The target, a CopG family ribbon-helix-helix protein from Halobacteria: MPTETVSERVHELAEHHDLDESVVIQQAVEAGVETLYRDMVVSRYLADEIAREEAVEQLGADVVNEVEIARDAVEDDVRWGLQA

The starting design, a 94-residue minibinder: SDAELEAWLERKQDLVDIMEEAMEELPPSEEVEELEELAERIQGHIDEIRELREEGAPESAIRRVMVKLAEELLGAKDDPLFIYIYRELRRRRQ

Predicted structure:
Amino acid sequence: MPTETVSERVHELAEHHDLDESVVIQQAVEAGVETLYRDMVVSRYLADEIAREEAVEQLGADVVNEVEIARDAVEDDVRWGLQA
Amino acid sequence: SDAELEAWLERKQDLVDIMEEAMEELPPSEEVEELEELAERIQGHIDEIRELREEGAPESAIRRVMVKLAEELLGAKDDPLFIYIYRELRRRRQ
């Protein structure tokens, strides 16, 4: 175990933010699940497992646009290297 | 053209540099290890193209290595971590 436990860190965070420890734990779990879930959605979209409309609903248009621009940039680099 | 090739190579070098920086910031994982191996292969292709140009090699030899580099990118295009790296590249070039 680390020198400082998760419980000790939760206590410190609760005091710093003037929150109940249960609220700190709930926020930490929600943030962690949100991050993991969003990464899963991006992966599913890139793999063509979900439609763009669903990806936009779950990630927002801005994030999906960024992902698409990056994918398009990769494809442009590939096309240039093969054509030259 | 030689100018277009040099610009493309510079972008590929920037890509490798960002990959290496990202690997320093990420915890060890199979995905990070795969990214490291990819960066090494891309760097190798960049170096080979530059060496061939310095030696005055035929354009066909240079083109063959460019195809290999492009094939590395094509193989990684659906990898979310690789796409994340391109998003960072775009942000830094703004």

The site lay mostly along the target's C-terminal helix, where hydrophobic side chains from V67 to L82 were interspersed with the acids E66 and D77. Binder helix 1 gathered around target W80 and paired R11 and K12 with target D77. Helix 3 covered the target from D77 to its terminal A84, while helix 4 lay against target E66 through V74.

All structures and binding effects here came from computation rather than measurement. Each candidate was made from the best design up to that point, which I call the parent sequence, and compared with it. Residues are the binder's unless marked as the target's.

The short version for P80→L with I83→M: likely no change in binding. In helix 4, the leucine traded proline's contact with target S43 for target D39 and V42. The methionine kept target A70 and reached target L46, but left target V67 and R71. Y84 also gained a hydrogen bond to target D39, and Y86 settled against target D77. Gains and losses may have cancelled, and neither substitution was kept.

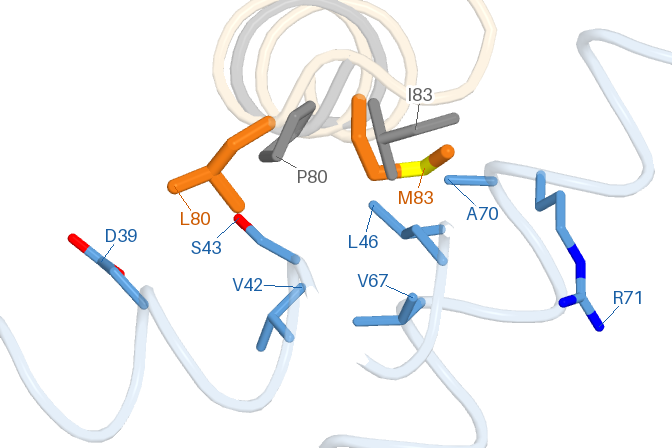
P80→L and I83→M near target D39, S43, L46 and A70, with old side chains gray, new ones orange and target residues blue. These views use one predicted model apiece and draw its polar contacts as dashes; the discussion ignores those that don't recur across predictions.

The model suggested that R63→I with R90→F left affinity lower than before. R63 in helix 3 had hydrogen-bonded to the backbone of target A84, and R90 in helix 4 had rested on target I69. Isoleucine cannot make that side-chain bond, but the candidate could not be placed reliably on the target, and either substitution could have been responsible.

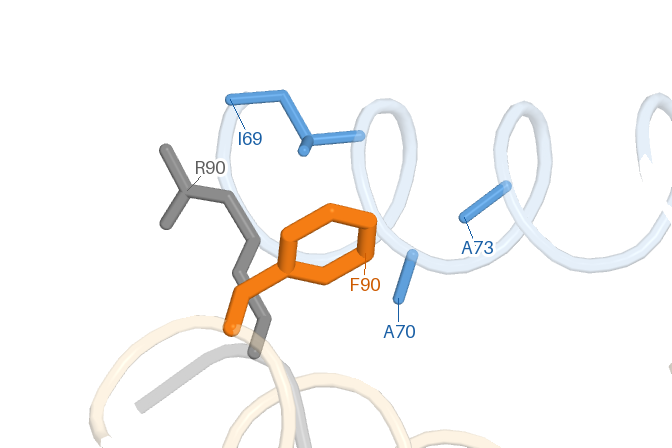
R90→F beside target I69, A70 and A73.

The W8→N variant was predicted to be a weaker binder than the parent sequence. In helix 1, the tryptophan had lain against target W80 and G81. Glycine leaves a helix's backbone open to a broad, flat ring, and a small polar asparagine probably could not cover the same surface, although its position was uncertain.

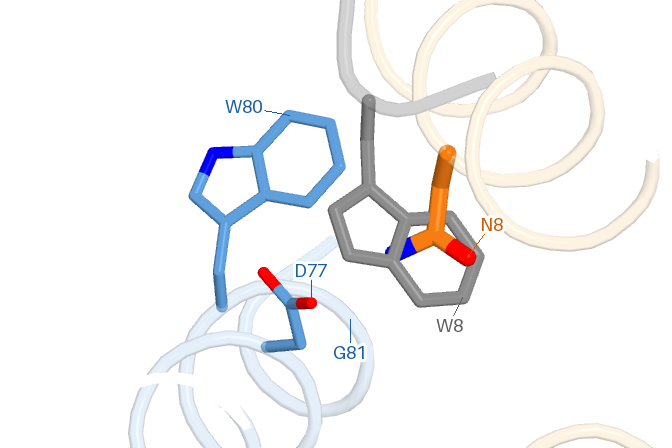
W8→N with target D77, W80 and G81.

For A70→Y, the verdict was likely worse binding. This helix 3 alanine had nestled against target V78, G81 and L82. No dependable bound structure emerged, but a space suited to a methyl group plausibly had no room for a phenol ring.

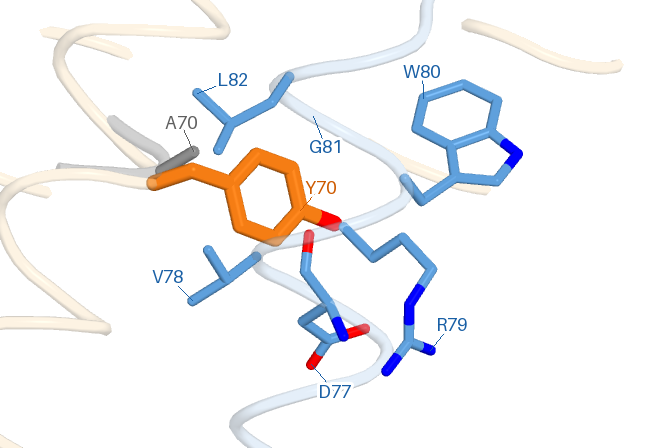
A70→Y laid onto the parent's pose, with target D77 through L82.

Modelled affinity also fell with A70→K plus Y86→W, and the binding geometry was unclear. Lysine brought length and charge to that same small nonpolar site. In helix 4, Y86 had covered target A70, A73 and V74 while hydrogen-bonding to target D77, a double role that a bulkier ring with no hydroxyl might not fill. The two effects could not be separated.

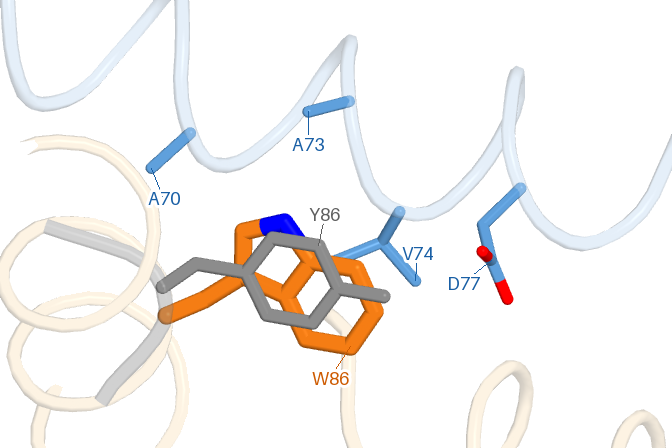
Y86→W among target A70, A73, V74 and D77.

The R11→N variant was about level with the parent sequence in predicted binding. The short, neutral asparagine gave up the helix 1 arginine's salt bridge and only grazed target D77, while W8 gained a hydrogen bond to that residue. With K12 also paired to the aspartate, the R11 bridge may have been dispensable. The parent stayed unchanged.

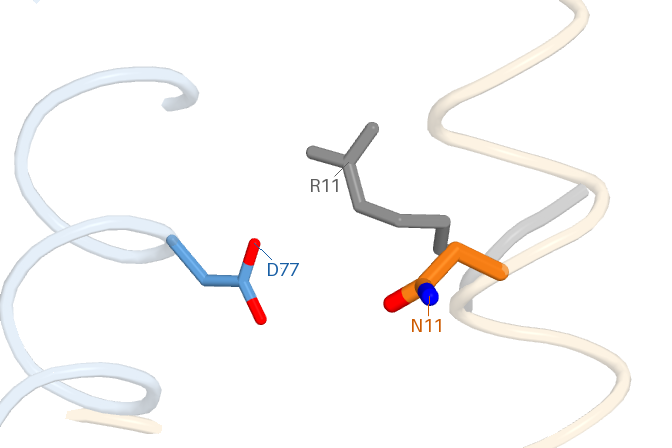
R11→N next to target D77.

In short, V67→S with I83→W likely worsened binding. V67 in helix 3 had touched target L82, and I83 had fitted against target V67, A70 and R71. Serine may have weakened one hydrophobic contact, or tryptophan crowded the other, but there was no trustworthy pose to check either idea.

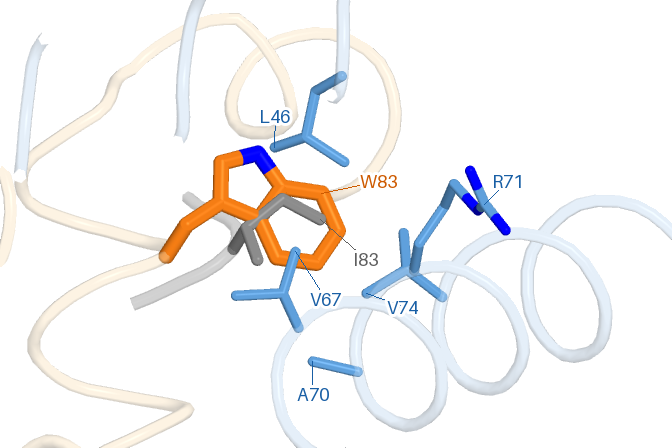
I83→W with target L46, V67, A70, R71 and V74.

The model put affinity lower after A70→L. Leucine is nonpolar, like the patch of target V78, G81 and L82 that alanine had occupied, so although its placement was unresolved, size seemed the likelier problem. That reading also fitted the tyrosine and lysine candidates.

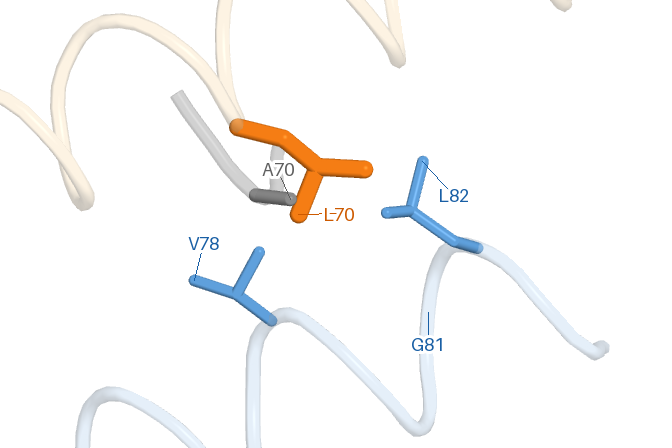
A70→L facing target V78, G81 and L82.

The R63→E variant was expected to bind much like the parent sequence, and was not carried forward. Glutamate lost the hydrogen bond to the backbone of target A84 but still leaned on that residue, as M66 now did too. Tolerance of a charge reversal suggested that neither this bond nor the positive charge was essential.

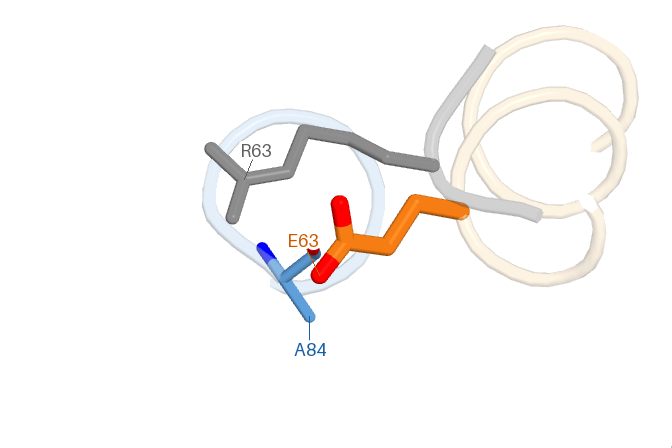
R63→E beside target A84.

The short version for L73→I: likely worse binding. This helix 3 leucine had sat against target D77, and the isoleucine could not be positioned with confidence. The two are the same size, so shape may have mattered: isoleucine branches next to the backbone, which alters its reach and suits a helix less well.

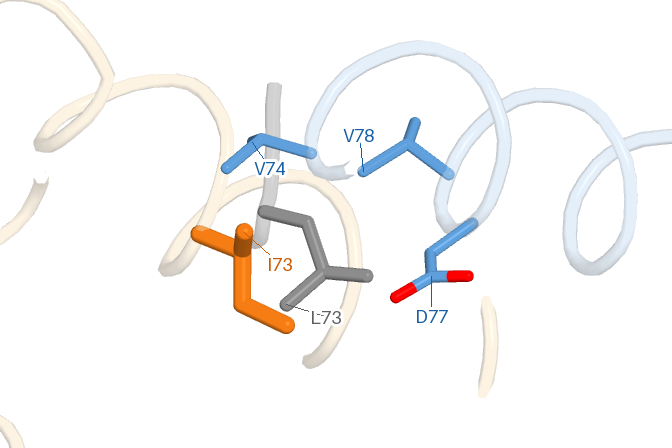
L73→I near target V74, D77 and V78.

The model suggested that R11→H with L73→W reduced affinity. Both original residues had contacted target D77, and the new arrangement was uncertain. Since R11 had tolerated asparagine while L73 had not tolerated even isoleucine, the bulky tryptophan was the more natural suspect, though it was not tested alone.

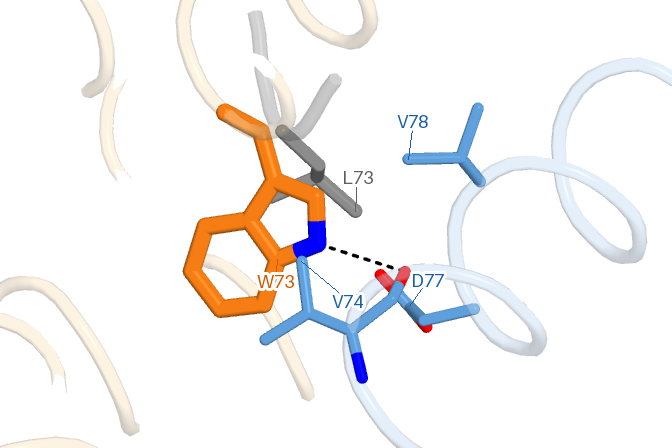
L73→W with target V74, D77 and V78.

The variant carrying Y86→R and R90→K was computed to be a weaker binder than the parent sequence, with no reliable pose. Lysine preserved the charge near target I69, whereas arginine removed the ring that had covered target A70, A73 and V74. Any attraction to nearby target D77 apparently failed to offset the pair's cost.

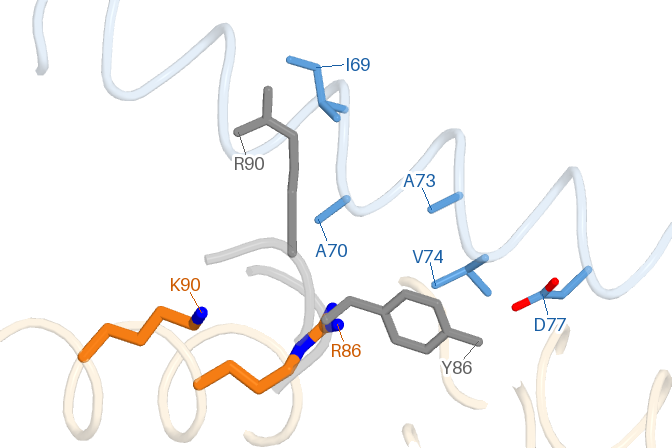
Y86→R and R90→K laid onto the parent's pose, with target I69, A70, A73, V74 and D77.

For M19→I with R50→E, the answer was likely no change in binding. Neither original residue, in helices 1 and 2 respectively, had consistently touched the target. That fitted a neutral result, although this candidate's bound structure was doubtful. The starting design remained the parent sequence.

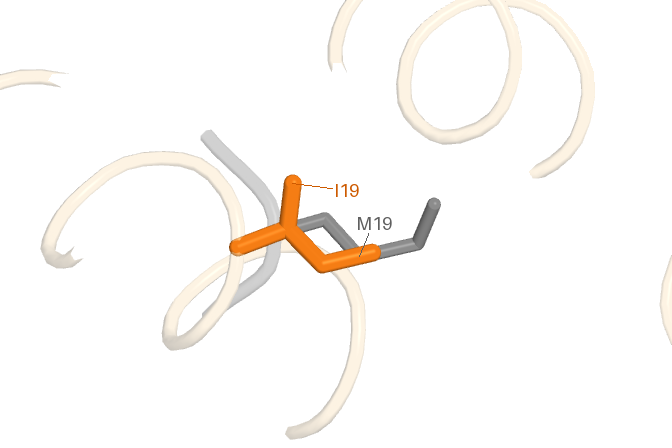
M19→I, with no target residue close enough to be drawn.

The model suggested that M66→R left affinity far higher than before. The helix 3 methionine had contacted only target W80. Arginine kept that contact, extended to target G81 and Q83, and hydrogen-bonded to the backbone of both. Carbonyl oxygens at the C-terminal end of a helix lack their usual partners, so a positively charged donor probably served as a cap while its aliphatic stem did methionine's old job. R63 lost its hydrogen bond to target A84, and A70 its contact with target V78, apparently an affordable price. This candidate became the parent sequence.

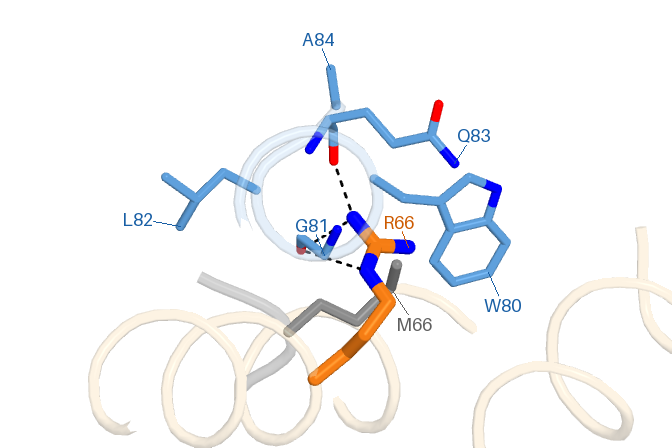
M66→R with target W80, G81, L82, Q83 and A84.

The R87→F variant was essentially no different from this new parent in predicted binding, and was set aside. In helix 4, phenylalanine replaced a salt bridge to target E66 with simple packing and stayed on target V67. P80 moved from target S43 to target A47, and Y84 gained a hydrogen bond to target D39, but D78 came near the like charge of target E75. These shifts may have balanced out, or the bridge may have contributed little.

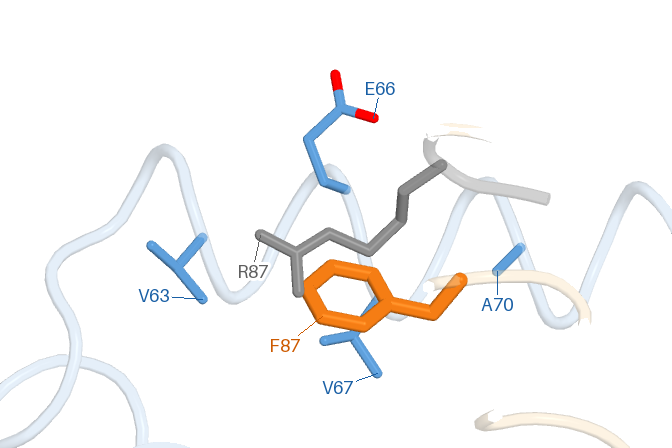
R87→F near target V63, E66, V67 and A70.

The upshot of L73→P with F82→M was likely worse binding. Position 73 no longer held a steady contact, and in helix 4 the methionine only brushed target V74, where the phenyl ring had packed. K12 also stopped packing against target D77, although W8 gained a bond to that residue's backbone and R87 reached target A70. Proline lacks the backbone NH that a helix relies on and may have distorted helix 3, but the missing ring could also have mattered.

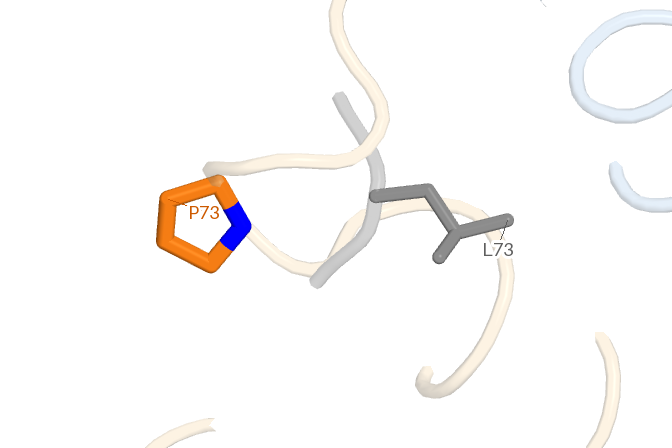
L73→P with the old binder laid onto the new pose and no target residue near enough to draw.

Modelled affinity rose with R87→A plus R90→V. Alanine still touched target E66 but lost the salt bridge and the contact with target V67, and valine only skimmed target I69 and A73. Elsewhere, W8 gained a hydrogen bond to the backbone of target D77, L73 met target V78 and P80 met target D39, while I83 left target R71. The local contacts did not explain the improvement, though removing two long side chains perhaps let the binder seat differently. Both substitutions were carried forward.

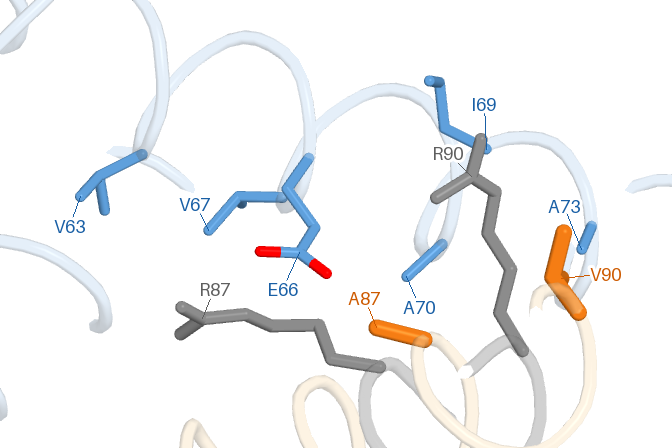
R87→A and R90→V along target E66, V67, I69 and A73.

The variant with E4→R and D78→T was predicted to be a stronger binder than the parent sequence, and both substitutions were kept. In helix 1, arginine lay against target W80 as glutamate had. In the loop before helix 4, threonine retained aspartate's contact with target L46 and added target A47 and a backbone hydrogen bond to target S43. A neutral, partly nonpolar residue plausibly suited that patch better. Both changes also removed negative charge facing an acidic target, so neither could take sole credit.

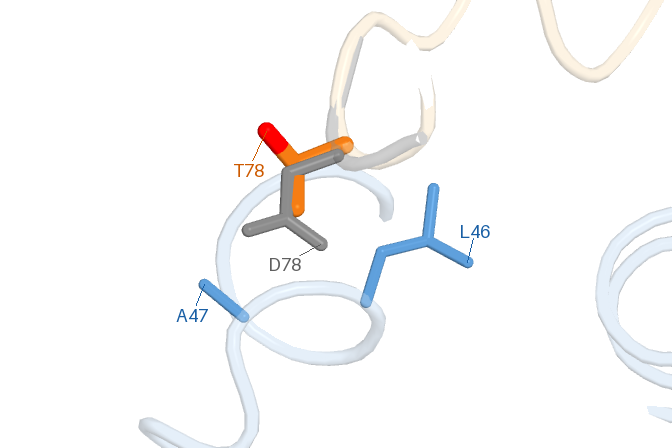
D78→T beside target L46 and A47.

The best design overall combined E4→R, M66→R, D78→T, R87→A and R90→V. It was predicted to bind far better than the start, with a confidently modelled interface.

Its sequence: SDARLEAWLERKQDLVDIMEEAMEELPPSEEVEELEELAERIQGHIDEIRELREEGAPESAIRRVRVKLAEELLGAKTDPLFIYIYAELVRRRQ

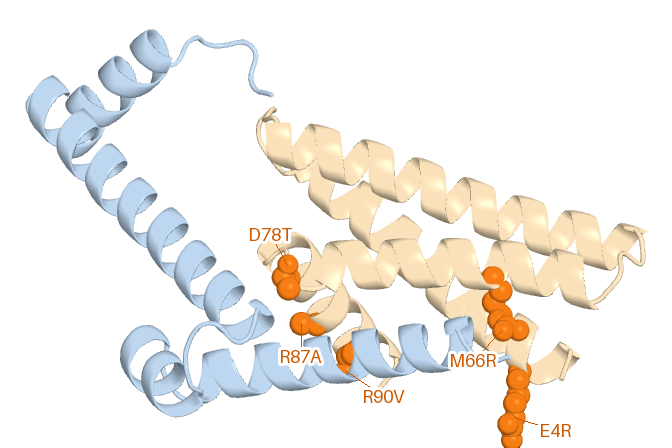
The whole final complex, with the target pale blue, the binder pale orange and side chains that differ from the start as orange spheres.

For this target, the predictions most clearly favored arginine at binder position 66, hydrogen-bonding to the backbone of target G81 and Q83. Around it they favored a large aromatic at 8 against target W80 and G81, a small alanine at 70, and leucine at 73. Evidence from paired substitutions supported keeping V67, F82 and I83 on the target's hydrophobic surface, with Y86 both packing and bonding to target D77. Also as pairs, they favored short nonpolar residues at 87 and 90, and threonine at 78 with arginine at 4.

The arginines at 11, 63 and 87 could each be replaced with little predicted effect, so their polar contacts looked negotiable. The changes to avoid were bulk at 70, a small polar residue at 8, a differently shaped side chain at 73 and, less certainly, replacing the tyrosine at 86.